Engineer: The target is ferrous iron transport protein A from Gammaproteobacteria: MLTLWDAPKGASVTITGLKQGLHQLVLNRLSEMGLDQGQTVLCLRRSPFNGPVVVAIADCVYSLEQQIASHIFIQPLS
The starting antibody Fv, numbered sequentially along each chain, is: VH: QVQLVESGAEVKKPGSSVKVSCKASGGSFSTYSYSWVRQAPGRGLEWMGRFVAVFGTANYAQNFPGRVTITADKSTSTVYMELRSLTSDDTAVYYCARATNAGILDVWGQGTMVTVSS VL: AIRMTQSPSTLSASVGDRVTITCRASQTIYYDLAWYQQKPGKAPKLLIYDASTLQSGVPSRFSGSGSGTEFTLTISSLQPDDFATYYCQQTLDTLLVTFGQGTRLEIK

In silico complex, binder last:
């Protein structure tokens, strides 16, 4: 399975689940952002030097650090 | 049964290039990523880069700046690694490996010996 | 890049011994660690993923533990087939994969 950390700039993906190991406070924050199973996410860009990936979720833009993005399973849209 | 079969051993001169192939069989090519990992004689494992089949994208290790190109042919389920500007330090066995579950390398090719000598 | 450091570099042991190999990451990698076994002339073989989950077909004498930055591979009773080189790999950063330098397990 791929993670959100694997998604290139311009990719549209669907959240398929979470990899174990994230703290409960992080899980709560992801739910508040709408990062639930089935949600479509657009990868807008990647920051240089292993910086955050910038994503769009339902017209909101978020910066996701590597440790968060690497625990979000995805599949490509289409 | 998933299998990765690599191309045969190569002997190369310094300054030349090598292109190693890795044919995947027994599974869906597009659902995986494929890494190239090399090992110089008596040395450890060195990751070179990967190809993500579903996105058609590649990522590269920092210690091969501008020297490595990883490509694929989806119609033949084959991944390629080209290493340019060879030196004797590039003498190694080159493995392809299939990644699953966020980068776990669960299936490996048999390895391709590349020898660089004048 | 996430640096992975194994210790010891070489370990001598006898059949029946309990052996432990350690792997340290330069930053937290949570549970995102795999262990591989490699015998001379052969490709590496996956033993353990997600720090402690045994790959199918791996003998139960192998176990893995740890999280964060410190991880161990343990062989509870060493068998002749276990003399090999062992590598850890972090699986957090799939864009820049890194391995430990290896631990060679030799017969005493």
């Amino acid at each position: 399975m791929l993670t959100l950390w694997d998604a290139p700039k311009g990719a549209s993906v669907t959240i398929t689940g979470l990899k174990q190991g994230l703290h409960q406070l992080v899980l709560n924050r992801l739910s508040e952002m709408g990062l639930d199973q089935g949600q479509t996410v657009l990868c807008l860009r990647r920051s240089p030097f292993n910086g955050p990936v910038v994503v769009a979720i339902a017209d909101c833009v978020y910066s996701l650090e590597q440790q968060i993005a690497s625990h979000i399973f995805i599949q490509p849209l289409s | 049964q998933v299998q990765l079969v690599e191309s045969g051993a190569e002997v190369k001169k310094p300054g030349s290039s090598v292109k190693v192939s890795c044919k995947a069989s027994g599974g869906s090519f597009s659902t995986y990523s494929y890494s190239w990992v090399r090992q110089a004689p008596g040395r450890g494992l060195e990751w070179m880069g990967r190809f993500v089949a579903v996105f058609g994208t590649a990522n590269y290790a920092q210690n091969f700046p501008g020297r490595v190109t990883i490509t694929a042919d989806k119609s033949t389920s084959t991944v390629y690694m080209e290493l340019r500007s060879l030196t004797s330090d590039d003498t190694a066995v080159y493995y392809c490996a299939r990644a699953t579950n966020a980068g776990i390398l669960d299936v490996w090719g048999q390895g391709t010996m590349v020898t660089v000598s004048s | 890049a996430i640096r992975m450091t194994q210790s010891p570099s070489t370990l001598s042991a006898s059949v029946g011994d309990r052996v432990t190999i350690t792997c340290r990451a330069s930053q937290t990698i949570y549970y995102d660690l795999a262990w591989y076994q490699q015998k001379p002339g052969k490709a590496p073989k996956l033993l353990i993923y997600d720090a402690s989950t045994l790959q199918s077909g791996v003998p139960s004498r192998f176990s893995g533990s740890g999280s964060g930055t410190e991880f161990t591979l343990t062989i509870s009773s060493l068998q002749p087939d276990d003399f090999a080189t062992y590598y850890c790999q972090q699986t957090l950063d799939t864009l820049l994969v890194t391995f430990g330098q290896g631990t060679r397990l030799e017969i005493k």

Analyst: All structures and binding outcomes here are computed predictions, not measurements.

Engineer: The first round changes heavy-chain valine 52 to tyrosine and light-chain aspartate 32 to alanine. Val52 rests against target Leu2, while Asp32 forms a salt bridge with target Lys19 and hydrogen-bonds to His71. What happens?

Analyst: The variant is expected to be a much weaker binder, with no reliable pose. Crowding and a lost charge pair could both contribute.

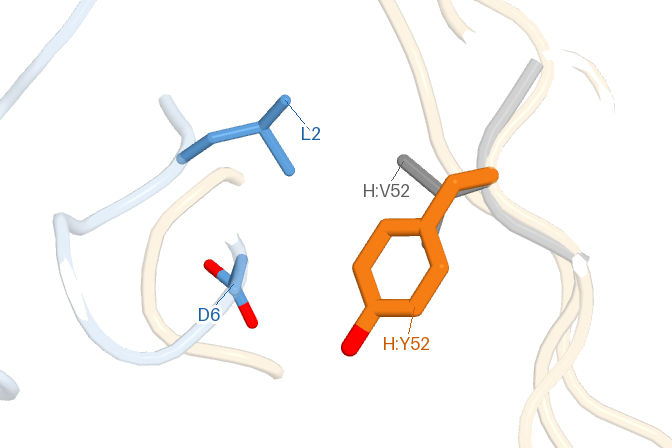
Heavy-chain valine 52 to tyrosine is overlaid on the earlier pose, with the old side chain gray, the new orange, and target Leu2 and Asp6 blue. These views use one predicted model apiece and draw its polar contacts as dashes; some don't hold up in repeat predictions, and the text doesn't count them.

Engineer: What about light-chain leucine 92 to asparagine and leucine 95 to tyrosine? Leu92 touches target Ser70 and bonds to it through the backbone, and Leu95 lies against target Trp5.

Analyst: They are predicted to destabilize the complex greatly. No dependable pose emerges, perhaps because both nonpolar contacts are disturbed.

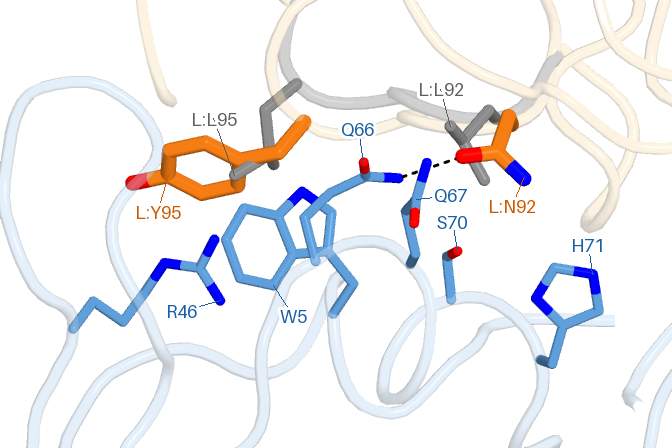
Light-chain leucine 92 to asparagine and leucine 95 to tyrosine appear with target Trp5 and Ser70.

Engineer: And light-chain threonine 94 to serine with leucine 95 to asparagine? Thr94 hydrogen-bonds to target Asp6, beside Leu95 on target Trp5.

Analyst: The pair is predicted to diminish binding. Ser94 keeps the bond and the heavy chain gains bonds to target Met1, but Asn95 only grazes target Trp5 and Arg46. Lost packing is the likely cost.

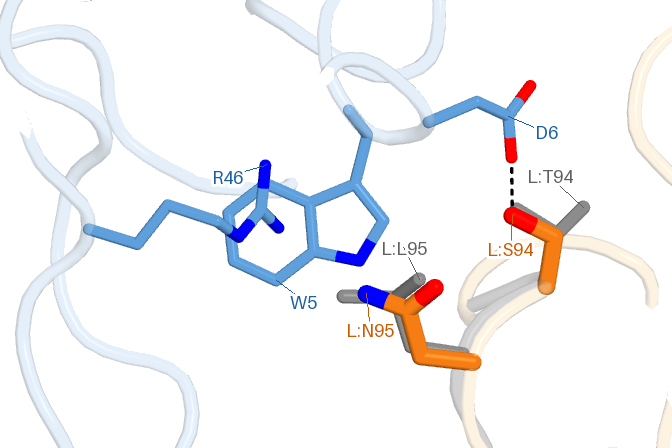
Light-chain threonine 94 to serine and leucine 95 to asparagine appear with target Trp5, Asp6 and Arg46.

Engineer: Next come light-chain aspartate 32 to asparagine and leucine 96 to valine. Asp32 engages target Lys19 and His71, while Leu96 brushes target Asn50.

Analyst: Predicted binding is essentially unchanged, so the starting design remains the running best. Val96 makes no lasting contact. Asn32 hydrogen-bonds to Lys19 and His71, suggesting a neutral partner can replace the charge.

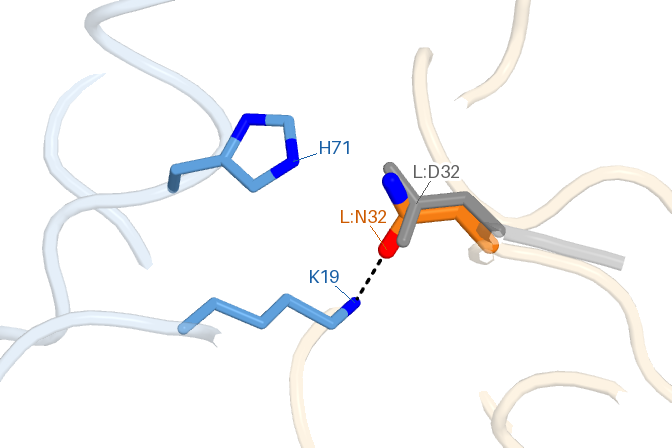
Light-chain aspartate 32 to asparagine appears with target Lys19 and His71.

Engineer: How about heavy-chain asparagine 101 to serine with light-chain leucine 95 to asparagine? Asn101 skims target Met1 and Lys19, and Leu95 covers target Trp5.

Analyst: This is expected to be a weaker binder. Ser101 stays peripheral, and Asn95 bonds to Trp5's backbone. Both Asn95 variants suggest that the tryptophan prefers a nonpolar neighbor.

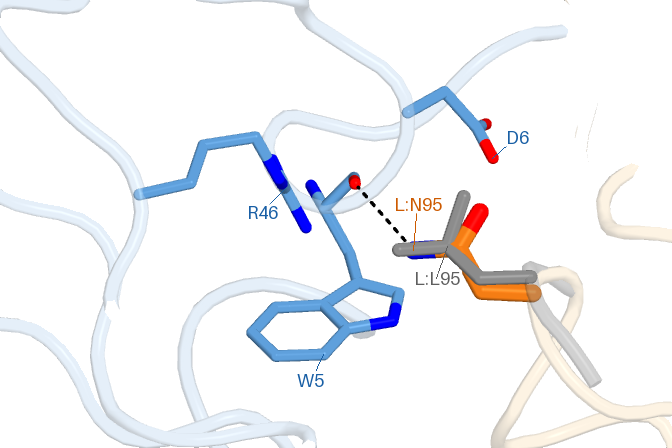
Light-chain leucine 95 to asparagine is shown with target Trp5, Asp6 and Arg46.

Engineer: What of light-chain aspartate 50 to glutamine and aspartate 93 to asparagine? Asp50 pairs with target Lys19, and Asp93 hydrogen-bonds to target Trp5, Asn50 and Gln66.

Analyst: Together they are predicted to boost binding, and become the running best. Gln50 hardly reaches Lys19, while Asn93 keeps the Trp5 and Asn50 bonds. Light-chain Leu92 gains a backbone bond to Gln66, and Asp32 loses its bond to target His71. Neutral amides may cost less to bury than carboxylates.

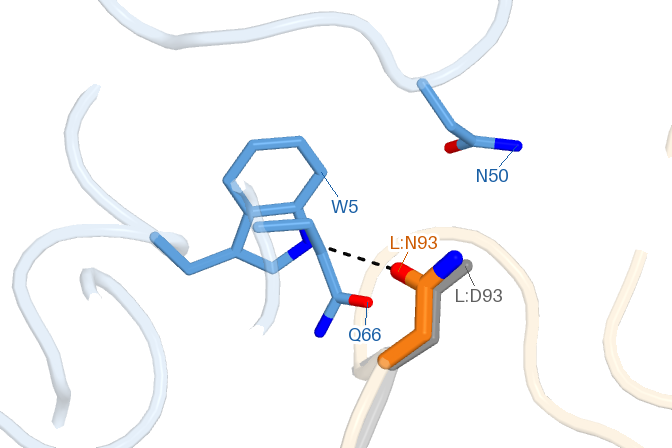
Light-chain aspartate 93 to asparagine appears with target Trp5, Asn50 and Gln66.

Engineer: And light-chain tyrosine 31 to leucine with leucine 92 to tyrosine? Tyr31 now lacks a stable contact, while Leu92 touches and bonds to target Gln66 and Ser70.

Analyst: These are predicted to destabilize the complex. Leu31 stays unengaged, and Tyr92 touches Gln66 without either backbone bond. Its ring may displace the loop.

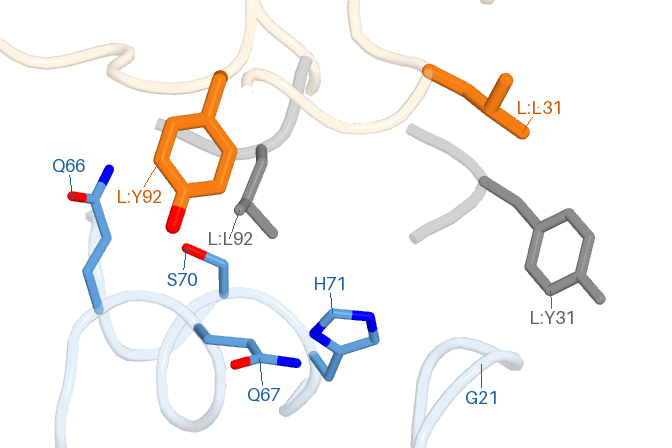
Light-chain tyrosine 31 to leucine and leucine 92 to tyrosine appear with target Gly21, Gln66 and Ser70.

Engineer: Next are light-chain glutamine 50 to tryptophan and leucine 96 to threonine. The old residues only graze target Lys19 and Asn50, respectively.

Analyst: A much weaker binder is expected. Trp50 meets target Phe73, Thr96 stays marginal, and light-chain Tyr31 and Asp32 gain contacts. However, light-chain Leu92 loses its bond to target Gln66 and its Ser70 packing, and heavy-chain Phe55 leaves target Pro76. The antibody may have shifted unfavorably.

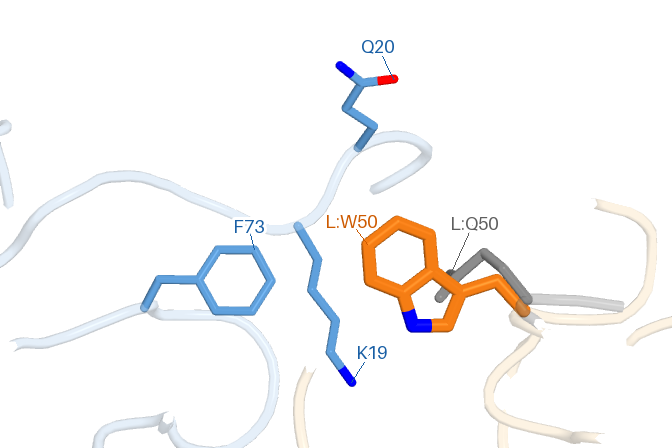
Light-chain glutamine 50 to tryptophan appears with target Lys19, Gln20 and Phe73.

Engineer: What about heavy-chain phenylalanine 55 to asparagine with light-chain asparagine 93 to arginine? Phe55 covers target Leu2, Ala7, Pro8, Ala11, Val13 and Pro76. Asn93 bonds to target Trp5 and Asn50.

Analyst: The mutations are predicted to diminish binding sharply, leaving the pose uncertain. Asparagine probably suits that hydrophobic patch poorly, and arginine may be too long for its site.

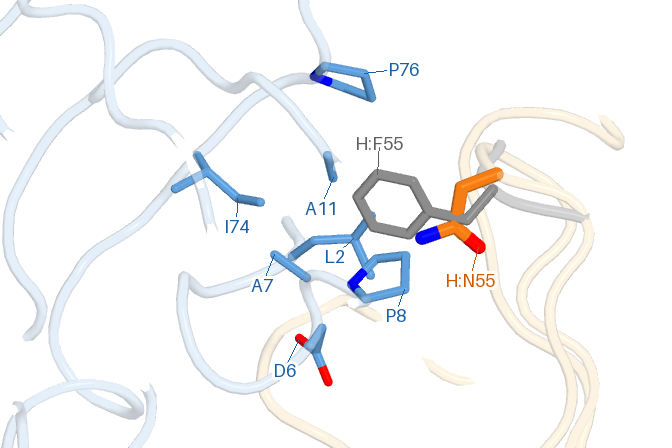
Heavy-chain phenylalanine 55 to asparagine is overlaid on the earlier pose beside target Leu2, Pro8 and Pro76.

Engineer: And heavy-chain phenylalanine 55 to isoleucine, on that same patch, with light-chain aspartate 32 to glutamate, at the salt bridge to target Lys19?

Analyst: They are predicted to destabilize the complex severely, and no trustworthy pose results. Hydrophobicity and charge are preserved, so shape probably matters at one site or both.

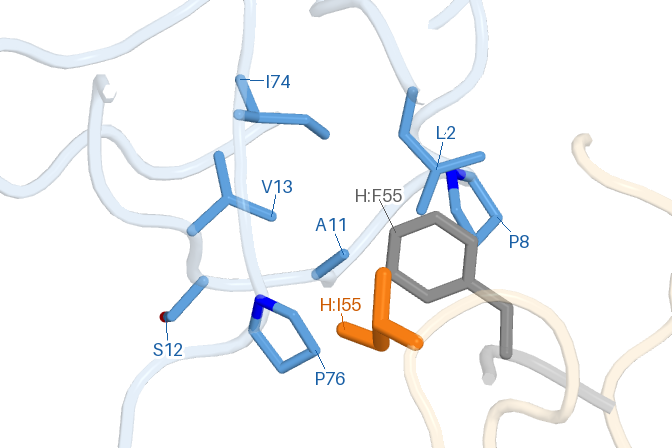
Heavy-chain phenylalanine 55 to isoleucine appears with target Leu2, Pro8 and Val13.

Engineer: How do heavy-chain valine 52 to tryptophan and light-chain leucine 96 to tyrosine fare? Val52 sits on target Leu2, and Leu96 skims target Asn50.

Analyst: The design is expected to be a far weaker binder, without a settled pose. As with tyrosine, position 52 may lack room for a ring.

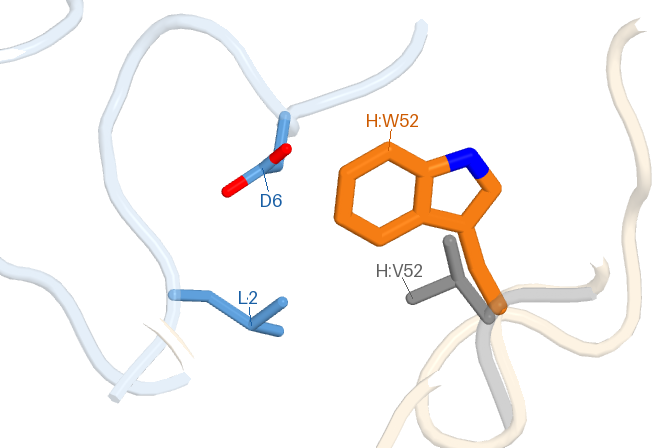
Heavy-chain valine 52 to tryptophan is overlaid on the earlier pose beside target Leu2 and Asp6.

Engineer: What of heavy-chain phenylalanine 55 to isoleucine with light-chain leucine 95 to threonine? The originals cover the target's hydrophobic patch and Trp5, respectively.

Analyst: This is predicted to diminish binding greatly. The pose is unresolved, but both replacements are smaller and plausibly cover less nonpolar surface.

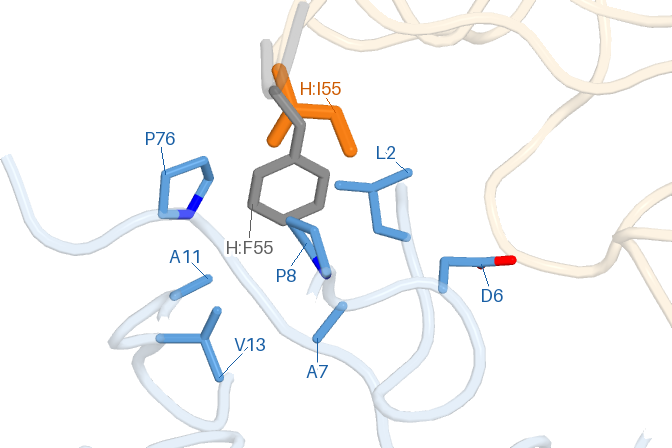
Heavy-chain phenylalanine 55 to isoleucine is shown with target Ala7, Pro8 and Ala11.

Engineer: Next are heavy-chain valine 52 to threonine and light-chain glutamine 50 to aspartate. Val52 contacts target Leu2, and Gln50 brushes target Lys19.

Analyst: A far weaker binder is expected. Thr52 still meets Leu2 and Asp50 restores the salt bridge, but heavy-chain Phe55 and light-chain Leu92 lose contacts. Either the hydroxyl beside Leu2 or the returning charge could be responsible.

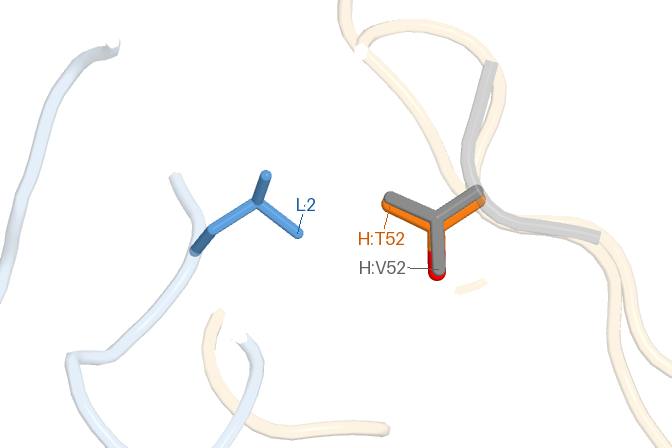
Heavy-chain valine 52 to threonine appears with target Leu2.

Engineer: And heavy-chain alanine 102 to methionine with light-chain leucine 92 to phenylalanine? Through their backbones, Ala102 bonds to target Met1, and Leu92 to target Gln66 and Ser70.

Analyst: The pair is predicted to destabilize the complex greatly. Those bonds disappear, with Met102 grazing target Met1 and Lys19, and Phe92 resting on Gln66. Added bulk may hold both backbones away.

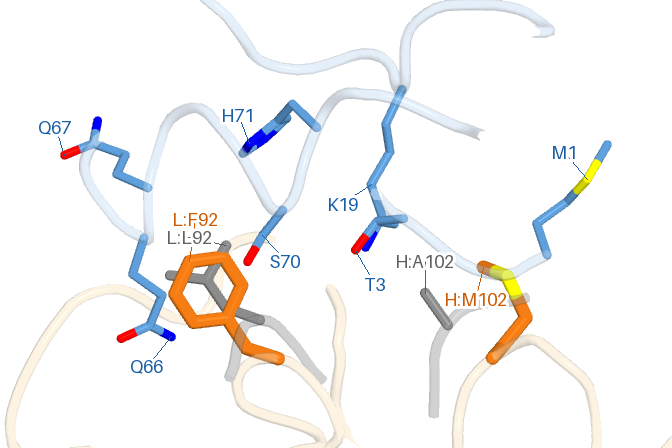
Heavy-chain alanine 102 to methionine and light-chain leucine 92 to phenylalanine appear with target Met1, Gln66 and Ser70.

Engineer: What about heavy-chain phenylalanine 55 to tryptophan with light-chain leucine 92 to glycine? Phe55 occupies the hydrophobic patch, and Leu92 meets target Gln66 and Ser70.

Analyst: This is expected to be a stronger binder and becomes the running best. Trp55 keeps most of the patch, losing target Val13 but adding Asp6 and Ile74. Gly92 retains the Gln66 bond. The broader ring may fit better, though either mutation could supply the gain.

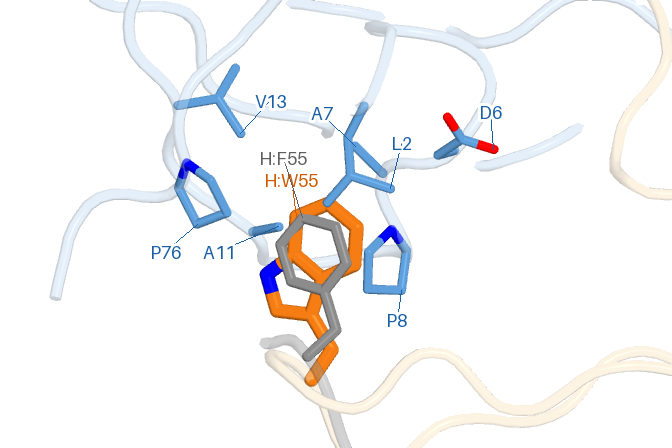
Heavy-chain phenylalanine 55 to tryptophan appears with target Leu2, Asp6, Pro8 and Pro76.

Engineer: And heavy-chain asparagine 101 to glutamate with light-chain asparagine 93 to arginine? Asn101 grazes target Met1, while Asn93 bonds to target Trp5 and touches Gln66.

Analyst: They are predicted to diminish binding steeply, with no credible pose. Arg93 is again a suspect, but never appears alone.

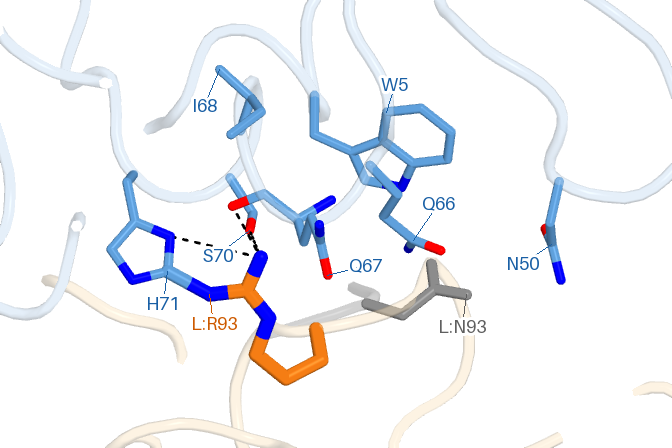
Light-chain asparagine 93 to arginine appears with target Trp5, Asn50 and Gln66.

Engineer: What of heavy-chain threonine 100 to glutamine and alanine 102 to proline? Thr100 brushes target Met1, and Ala102 bonds to its backbone.

Analyst: These are predicted to stabilize the complex, giving a new running best. Gln100 takes over the backbone bond, while Pro102 nestles against target Met1, Leu2, Thr3 and Phe73. Proline's compact ring may also stiffen the loop.

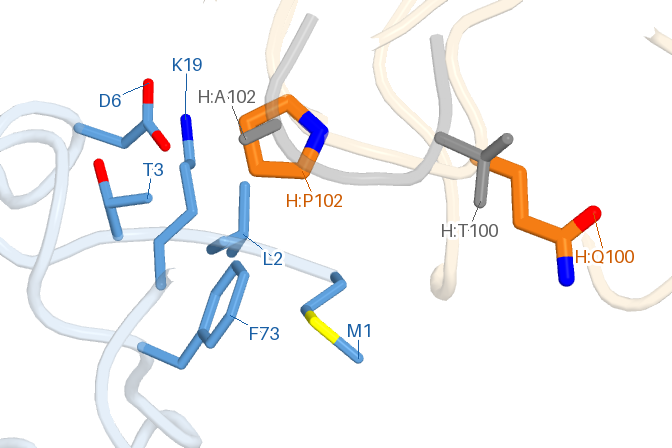
Heavy-chain threonine 100 to glutamine and alanine 102 to proline appear with target Met1, Leu2, Thr3 and Phe73.

Engineer: How about heavy-chain arginine 50 to lysine with light-chain asparagine 93 to isoleucine? Arg50 forms a salt bridge with target Asp6, and Asn93 bonds to target Trp5.

Analyst: The variant is expected to be a much weaker binder and cannot be placed reliably. Lysine may miss arginine's geometry, and isoleucine's side chain cannot hydrogen-bond.

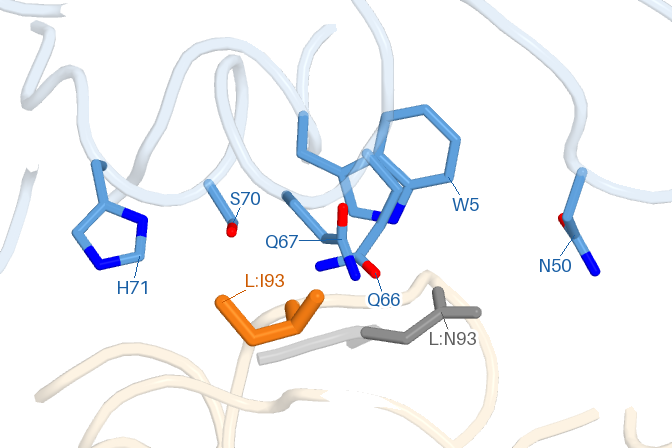
Light-chain asparagine 93 to isoleucine is overlaid on the earlier pose beside target Trp5 and Gln66.

Engineer: Which design is best overall?

Analyst: It carries heavy-chain Trp55, Gln100 and Pro102 with light-chain Gln50, Gly92 and Asn93. Confidently modelled, it is expected to be a much stronger binder than the start: VH: QVQLVESGAEVKKPGSSVKVSCKASGGSFSTYSYSWVRQAPGRGLEWMGRFVAVWGTANYAQNFPGRVTITADKSTSTVYMELRSLTSDDTAVYYCARAQNPGILDVWGQGTMVTVSS VL: AIRMTQSPSTLSASVGDRVTITCRASQTIYYDLAWYQQKPGKAPKLLIYQASTLQSGVPSRFSGSGSGTEFTLTISSLQPDDFATYYCQQTGNTLLVTFGQGTRLEIK

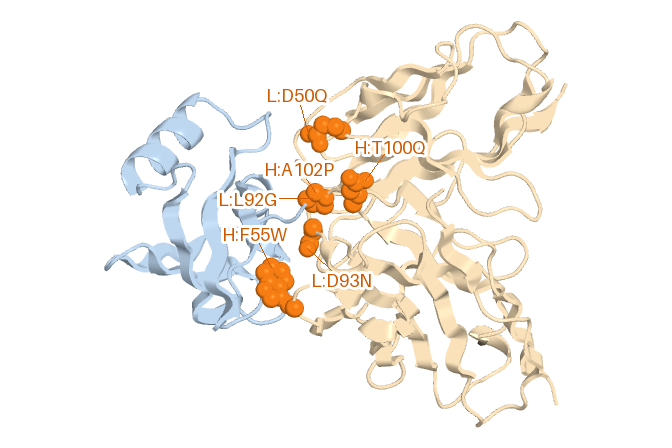
The final complex shows the target pale blue and the binder pale orange, with mutated side chains as orange spheres.

Engineer: What does this target want from a binder?

Analyst: On the heavy chain, the predictions favor a broad aromatic at 55 over the hydrophobic patch, compact valine at 52 against target Leu2, and arginine at 50 facing target Asp6. Gln100 with Pro102 suits the target's N-terminus.

On the light chain, they favor leucine at 95 and asparagine at 93 against target Trp5, a hydroxyl at 94 for Asp6, and a polar partner at 32 for target Lys19. Position 50 can be neutral, while 92 should leave its backbone free to reach target Gln66.

Paired mutations make individual causes uncertain, but the predictions discourage rings at heavy-chain 52 or light-chain 92, smaller residues at heavy-chain 55, polar replacements at light-chain 95, and arginine or isoleucine at light-chain 93.